# Recognizing a helix-and-sheet surface on bacterial thymidine kinase

This site on bacterial thymidine kinase posed a problem of mixed chemistry. A helix and the neighboring strands presented nonpolar side chains among charged and polar ones, and any partner covering the former had to displace water from some of the latter.

The target sequence was: MVSKNHKKIGKLTVIAGPMFSGKTGKLVALVEVFTRMGHKVLTVKPAIDSRYSKNEIYSHDHRKTPALVVDGLSPDHIIDAITQQGVDKVIFDEVQFFDKEKVLEIIRKLKKLGIHVIASGLMYDYMRKPFGATPELMGLADERLELMAVCQKCGNLARHSERVRGGKFQVDVGAADKYIAVCERCHKIYK

The starting minibinder, 65 residues long, was: MIKLAILKEENGVDGAMEDEDGNEVFARAEFDEDGKPTLQRSSYDDPLEKRLAKALEKVVKEYLK

Folding the sequences together gives this model.
């Protein structure tokens, strides 16, 4: 129950989908539309996905937005860094790469401060196993958007990422060089 | 006072809408191969989202003209 002192708890929105479903482009678009509505928006991304060494995320149409890169900091330090920005909306990109317990704690505390949290990530790893905090966040969400890709084997809607190159660890950061989007029927594990 | 924000993109239109009570929704209309819009909506089906969807379809139709 929200206390009288806070009036309301912030909303949790979760955007999930496989690789190549347009998740990052959706986040950039949301930053733009929410900013046009008068909201202050911060994007946060995990350090592990810093192949580009940039404090930004990009969409296919060359739009970009600044992002706070988060590495091994404690939840309280991350929360302080976010609230210092004076924002009313926070977007977590690639949420599956954050430490699950830490990001759940951060999100719960940000919501108690009345901040609208948008989390985006992969539901499943390449073996169709739950990936990080994303499935639990989907269960907790006030709003859900499940994006789909086009299955690269049959052209139907795809909900999974198949690893075609690379190792057997759950986390193996890559793109089209390592992954394709596939539907459940076409998906192959161990090939 | 209902707030509406629209963002036109190469292959679609994104939008968000906020009503007087602070309820907020977002959606996207994309063009298919034939130029027909399809809607990508949040997981809830509510009246504000339906209003946003109608606004996006109107924008998409005018954009194609």
């Amino acid at each position: 129950m929200v206390s009288k002192n806070h009036k309301k708890i912030g909303k949790l929105t979760v955007i999930a989908g496989p690789m190549f479903s347009g998740k990052t482009g959706k986040l950039v678009a949301l930053v733009e539309v929410f900013t046009r509505m008068g909201h202050k928006v911060l994007t946060v991304k995990p350090a592990i996905d810093s192949r580009y060494s940039k404090n930004e995320i990009y969409s296919h149409d060359h739009r970009k937005t600044p992002a706070l890169v988060v590495d091994g900091l404690s939840p309280d330090h991350i929360i302080d860094a976010i609230t210092q920005q004076g924002v009313d909306k926070v977007i977590f990109d690639e949420v599956q790469f954050f430490d699950k317990e830490k990001v759940l704690e951060i999100i719960r505390k940000l919501k108690k401060l009345g901040i609208h949290v948008i989390a985006s990530g992969l539901m499943y790893d390449y073996m169709r196993k739950p990936f990080g905090a994303t499935p639990e966040l989907m269960g907790l969400a006030d709003e859900r958007l499940e994006l789909m890709a086009v299955c690269q084997k049959c052209g139907n809607l795809a909900r999974h990422s198949e690893r075609v190159r690379g190792g057997k660890f759950q986390v193996d950061v890559g793109a089209a060089d390592k992954y394709i989007a596939v539907c459940e029927r076409c998906h192959k594990i161990y090939k | 006072m209902i707030k509406l924000a629209i963002l036109k993109e190469e292959n679609g239109v994104d939008g968000a809408m906020e009503d007087e009570d602070g309820n907020e929704v977002f959606a996207r209309a994309e063009f298919d191969e034939d130029g027909k819009p399809t809607l990508q909506r949040s997981s809830y089906d509510d009246p504000l989202e339906k209003r946003l969807a109608k606004a996006l379809e109107k924008v998409v139709k005018e954009y194609l003209k």

All structures and binding effects described here were computed, and none was measured. Each design carried one substitution and was compared with the current lead, the best design up to that point.

## The first strand and the target helix

The A5L design was classified as affinity-reducing in the prediction. On the binder's first strand, Ala5 had rested against Val33, Arg36 and Met37 of the target helix. The leucine variant could not be placed reliably, perhaps because the larger side chain crowded this close approach.

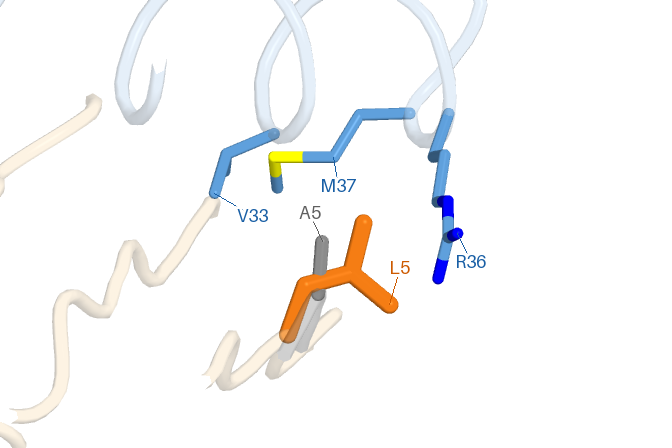
A5L is shown with target Val33, Arg36 and Met37; in the close-ups, the old side chain is gray, the new one orange and target residues blue. Here and below, any dashes link polar atoms that lie close in one sampled model; some don't hold up in repeat predictions, and the text doesn't count them.

Calculations indicated that E9M disfavored complex formation. Binder Glu9 had formed a salt bridge with target Arg63, which uncharged methionine could not reproduce. That loss was a plausible cause, although the variant gave no dependable structure to inspect.

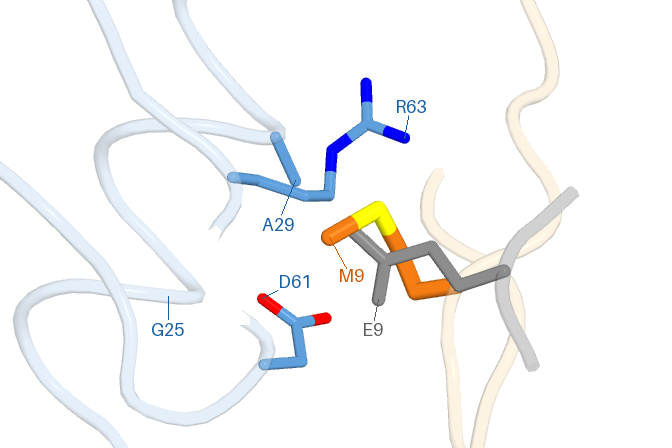
E9M is shown with target Gly25, Ala29, Asp61 and Arg63.

## The fourth strand and its adjoining loop

With Y44I, the binder was predicted to bind about as well as before. Neither side chain made a lasting contact from this loop position. Binder Ser42 gained a contact with target Glu143 to no evident benefit, and the starting design remained the current lead.

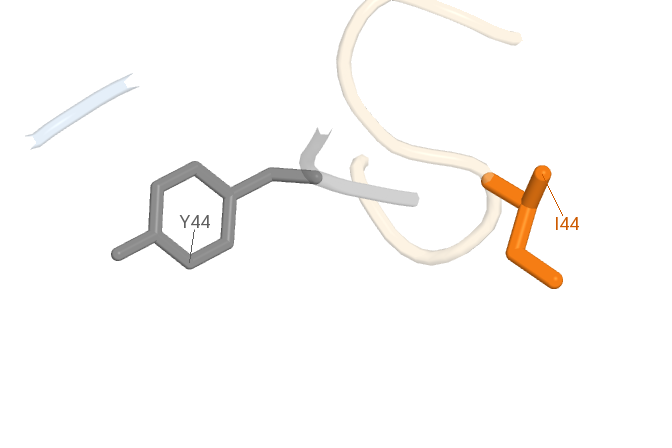
Y44I is shown with the old binder laid onto the new pose and no target residue close enough to draw.

The R41M variant was predicted to bind more strongly and became the current lead. Both side chains only grazed target Leu145, so the benefit was probably indirect. Binder Gln40 now lay against Leu145 and hydrogen-bonded to the target backbone at Glu146, while binder Phe26 reached target Phe34. In exchange, binder Ala16 and Glu24 lost their contacts with target Val33 and Phe34, respectively.

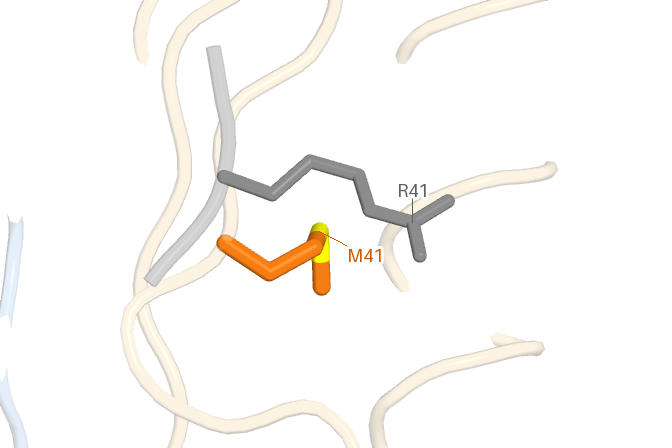
R41M is shown with no target residue close enough to draw.

The computed effect of S42K on binding was strongly detrimental. Binder Ser42 had only brushed target Glu143, Arg144 and Leu145, and no reliable arrangement emerged with lysine. A long, positive side chain may have been hard to accommodate so near Arg144.

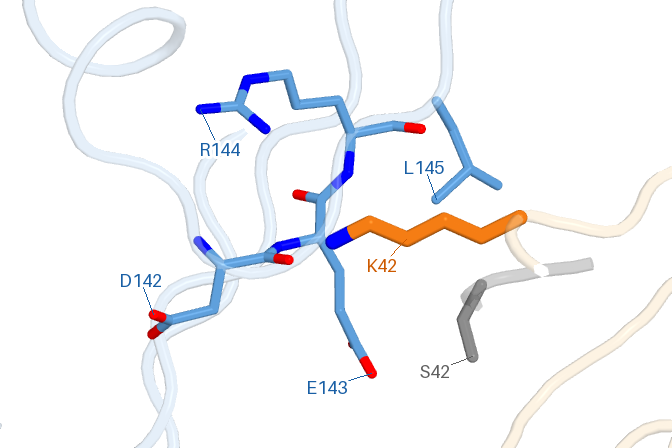
S42K is laid onto the earlier design's pose, beside target Asp142, Glu143, Arg144 and Leu145.

## Across the binder's sheet and its margins

The prediction classed I6M as strongly affinity-reducing. Binder Ile6, on the first strand, had hydrogen-bonded to target Arg36 through its backbone, which methionine could also offer. The contacts therefore did not explain the result, and the variant's placement was uncertain. Possibly the β-branched isoleucine helped hold the strand in shape.

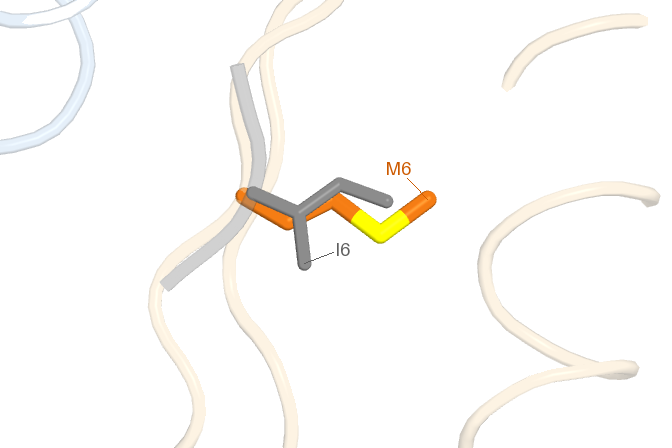
I6M is shown without target residues, none being near enough to draw.

Calculations indicated that E18Y greatly disfavored complex formation. On the second strand, binder Glu18 had lain against target Met37 and hydrogen-bonded to His39. Tyrosine yielded no trustworthy complex, which suggested that its rigid ring could not stand in for a flexible chain ending in a carboxylate.

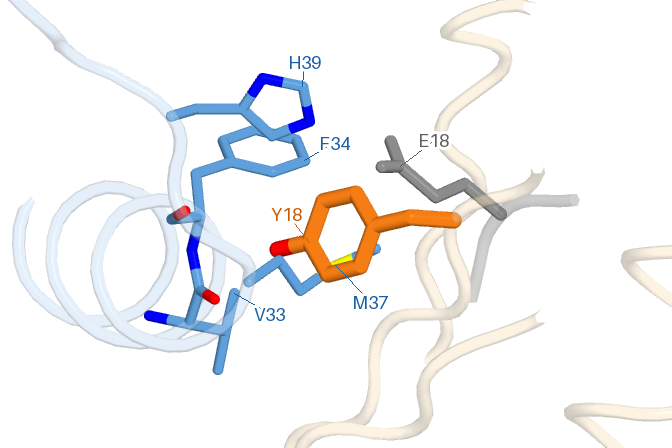
E18Y is laid onto the earlier design's pose, beside target Val33, Phe34, Met37 and His39.

As for F26I, the binder ended up with far worse predicted binding. From the third strand, Phe26 had spanned target Thr13, Leu30, Phe34 and Leu145, touching both helix and sheet. The shorter isoleucine probably could not cover that surface in this lead, although its own contacts could not be established.

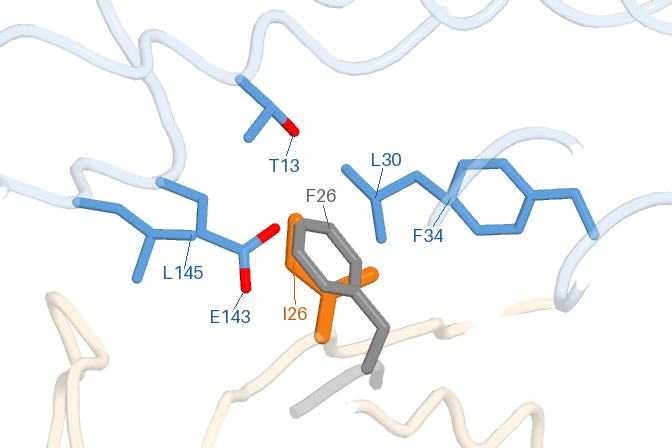
F26I is shown with target Thr13, Leu30, Phe34, Glu143 and Leu145.

The E24M variant was modelled as binding much less strongly than the current lead. Binder Glu24, also on the third strand, had made a backbone hydrogen bond to target Lys11, a hydrogen bond to His39 and a salt bridge with Lys89. No clear binding mode remained with methionine, consistent with this basic margin preferring a carboxylate.

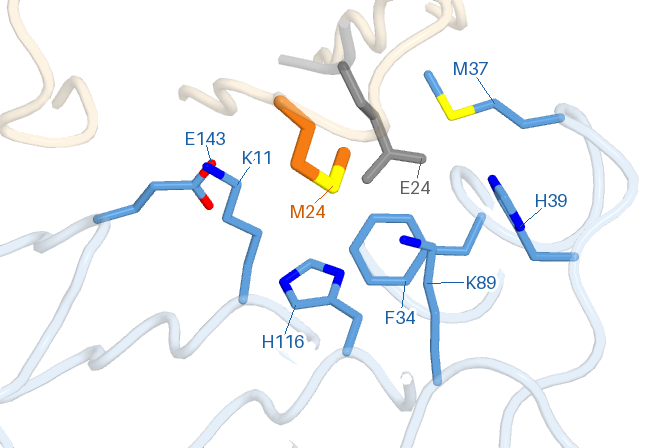
E24M is shown with target residues including Lys11, His39, Lys89 and His116.

The predicted effect of Q40V on binding was detrimental. Valine kept the fourth strand's contact with target Leu145 but lost the hydrogen bond to the Glu146 backbone, a likely cost of removing the amide. Elsewhere, binder Glu24 regained target Phe34, while binder Ser43 parted from target Glu143.

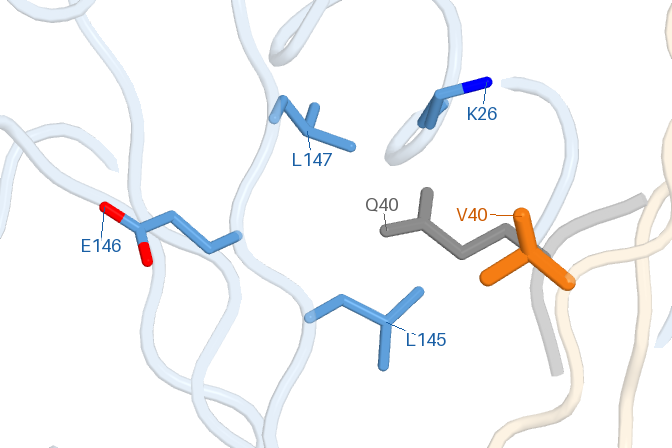
Q40V is shown with target Lys26, Leu145, Glu146 and Leu147.

The S42R design was computed to be strongly affinity-reducing. Like lysine, arginine replaced a loop serine lying just within reach of target Glu143, Arg144 and Leu145, and left the complex poorly defined. Both results pointed to trouble with bulk or positive charge, without distinguishing between them.

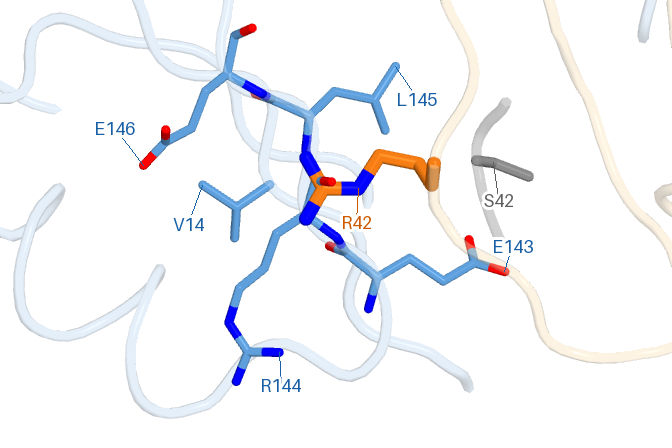
S42R is laid onto the earlier design's pose, beside target Val14, Glu143, Arg144, Leu145 and Glu146.

## The strands facing target Ala29 and Leu145

Calculations indicated that D14T favored complex formation, and it joined R41M in the current lead. On the second strand, binder Asp14 had touched only target Ala29, since its original salt bridge with target Lys26 was no longer evident. Threonine kept Ala29 and added Val33. Its methyl group and lack of charge probably suited this nonpolar stretch of helix.

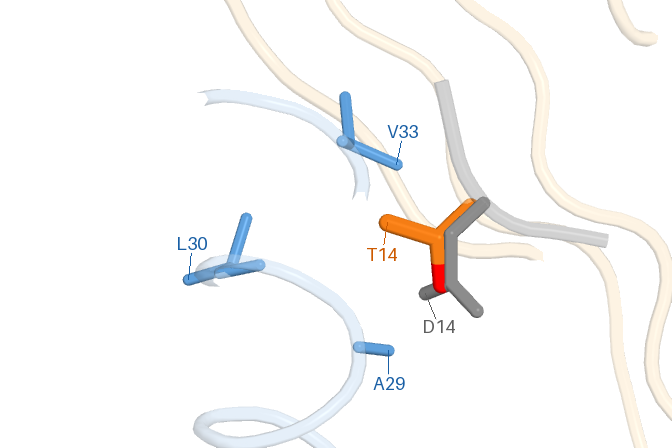
D14T is shown with target Ala29, Leu30 and Val33.

With M41Q, the binder was expected to bind far worse. Glutamine skimmed target Leu145 just as methionine had. However, binder Gln40 lost its hydrogen bond to target Glu146, and binder Glu18 and Phe26 lost target Met37 and Leu145, respectively, although binder Glu24 recovered target Phe34. Nonpolar methionine may have seated the sheet better than either glutamine or arginine.

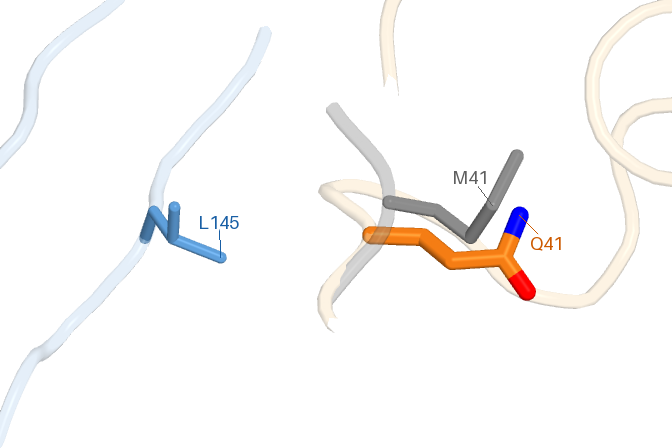
M41Q is shown with target Leu145.

The R28F variant was predicted to bind more strongly and was carried forward as the current lead. On the third strand, binder Arg28 had touched target Lys26, placing its positive charge near those of Lys26 and Arg63. Phenylalanine retained Lys26 and added target Ile15, Leu30 and Leu145. Relief of repulsion and burial of nonpolar surface probably both contributed. Binder Lys3 also came to rest against target Met37 and hydrogen-bonded to its backbone.

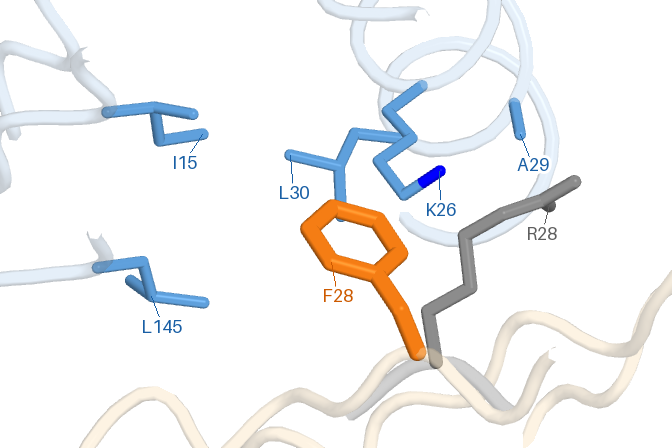
R28F is shown with target Ile15, Lys26, Ala29, Leu30 and Leu145.

## The binder's loop and helix

The modelled effect of S43N on binding was neutral, and serine was retained. Both small polar residues lay against target Glu143 from the loop. Binder Lys3 lost its packing and hydrogen bond with target Met37, which suggested that those contacts contributed little.

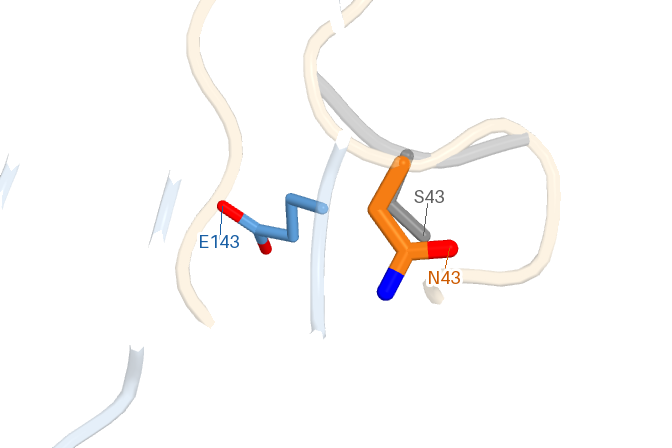
S43N is shown with target Glu143.

The E57K design was classified as affinity-neutral in the prediction and was not kept. Neither residue engaged the target steadily from the binder's helix, which probably explained the tolerance of a charge reversal. Binder Lys3 again lost its packing against target Met37.

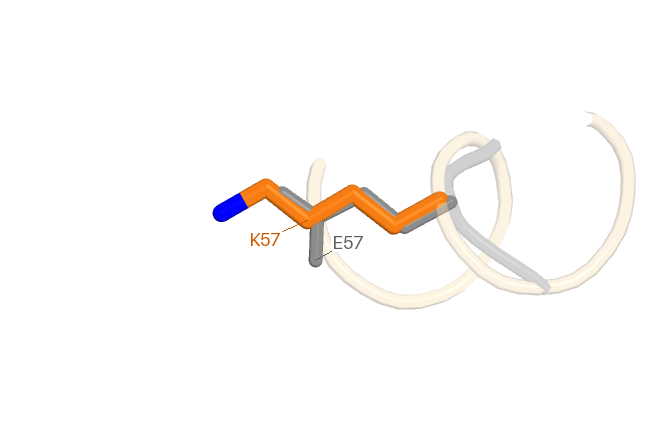
E57K is shown with no target residue within drawing distance.

## The sheet opposite target Val33 and Phe34

Calculations indicated that A5V was neutral toward complex formation, so alanine stayed. Valine kept target Val33 and Met37 and added Arg36, while binder Leu7 gained Val33. Hydrogen bonds from binder Ile6 to target Arg36 and from binder Glu24 to target His116 disappeared, as did the packing of binder Lys3. The position seemed to allow modest growth, although the longer leucine had fared worse in the starting design.

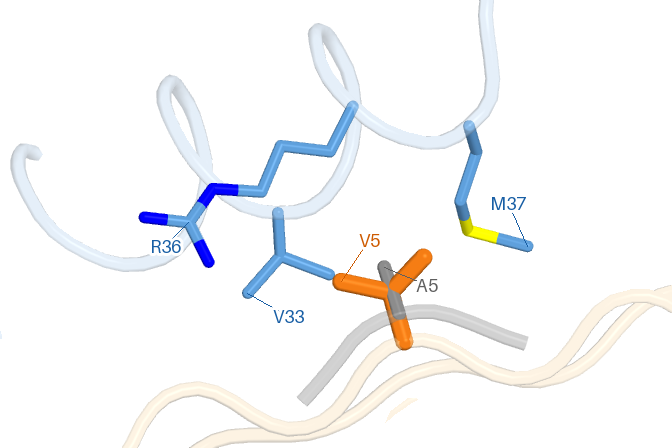
A5V is shown with target Val33, Arg36 and Met37.

As for F26T, predicted binding ended up about the same, and the current lead stood. Threonine kept target Phe34 and gave up Thr13, Ile15, Leu30 and Leu145, but it met target Glu143 with packing and with backbone and side-chain hydrogen bonds. Binder Glu9 gained a salt bridge with target Lys26, binder Thr14 shifted from target Val33 to Leu30, and binder Ile6 and Glu18 lost target Arg36 and Met37, respectively. The hydroxyl may have offered compensation that isoleucine could not. However, F26I had been tested before Thr14 and Phe28 were present, and these might also have cushioned the loss of the ring.

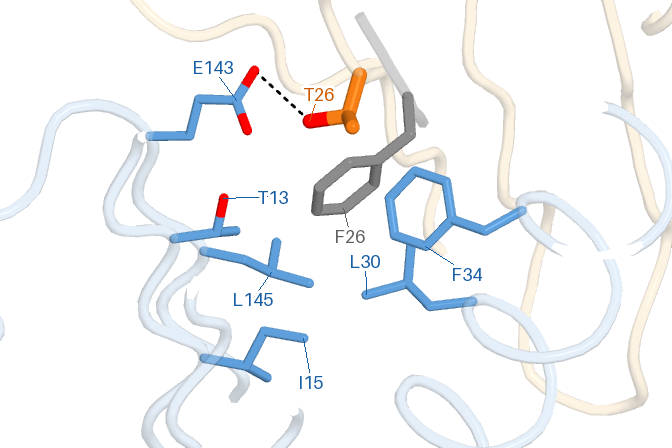
F26T is shown with target Thr13, Ile15, Leu30, Phe34, Glu143 and Leu145.

## The interface as a whole

The best design overall was D14T/R28F/R41M, which was predicted to bind far better than the starting design and had a confidently modelled interface.

Its sequence was: MIKLAILKEENGVTGAMEDEDGNEVFAFAEFDEDGKPTLQMSSYDDPLEKRLAKALEKVVKEYLK

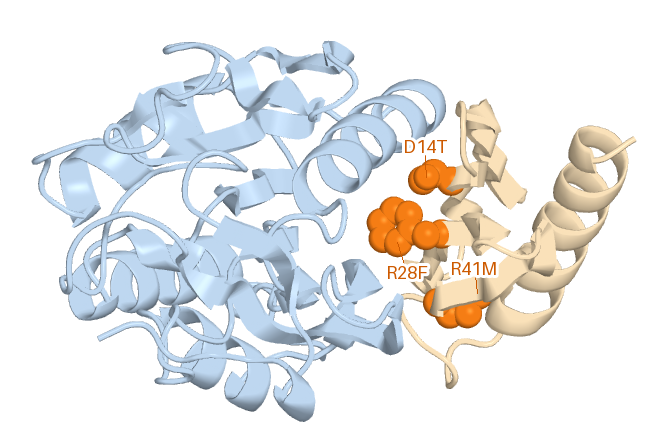
The final complex is shown with the target pale blue, the binder pale orange and side chains that differ from the start as orange spheres.

The predictions favored a binder sheet that covered the nonpolar surface between the target's helix and strands. Binder Phe26 and Phe28 shared target Ile15, Leu30 and Leu145, although a hydrogen-bonding threonine could replace Phe26 in the final background. Against the target helix, compact side chains were preferred, with threonine at binder position 14 and alanine or valine at 5. Methionine was favored at 41, apparently for indirect reasons.

Around this center, the predictions favored polar partners: binder Glu9 for target Arg63, binder Glu18 and Glu24 for the margin at target His39 and Lys89, and binder Gln40 for the target backbone at Glu146. They argued against trading these for nonpolar or aromatic side chains, and against leucine at binder position 5, methionine at 6, arginine at 28 and long, positive side chains at 42.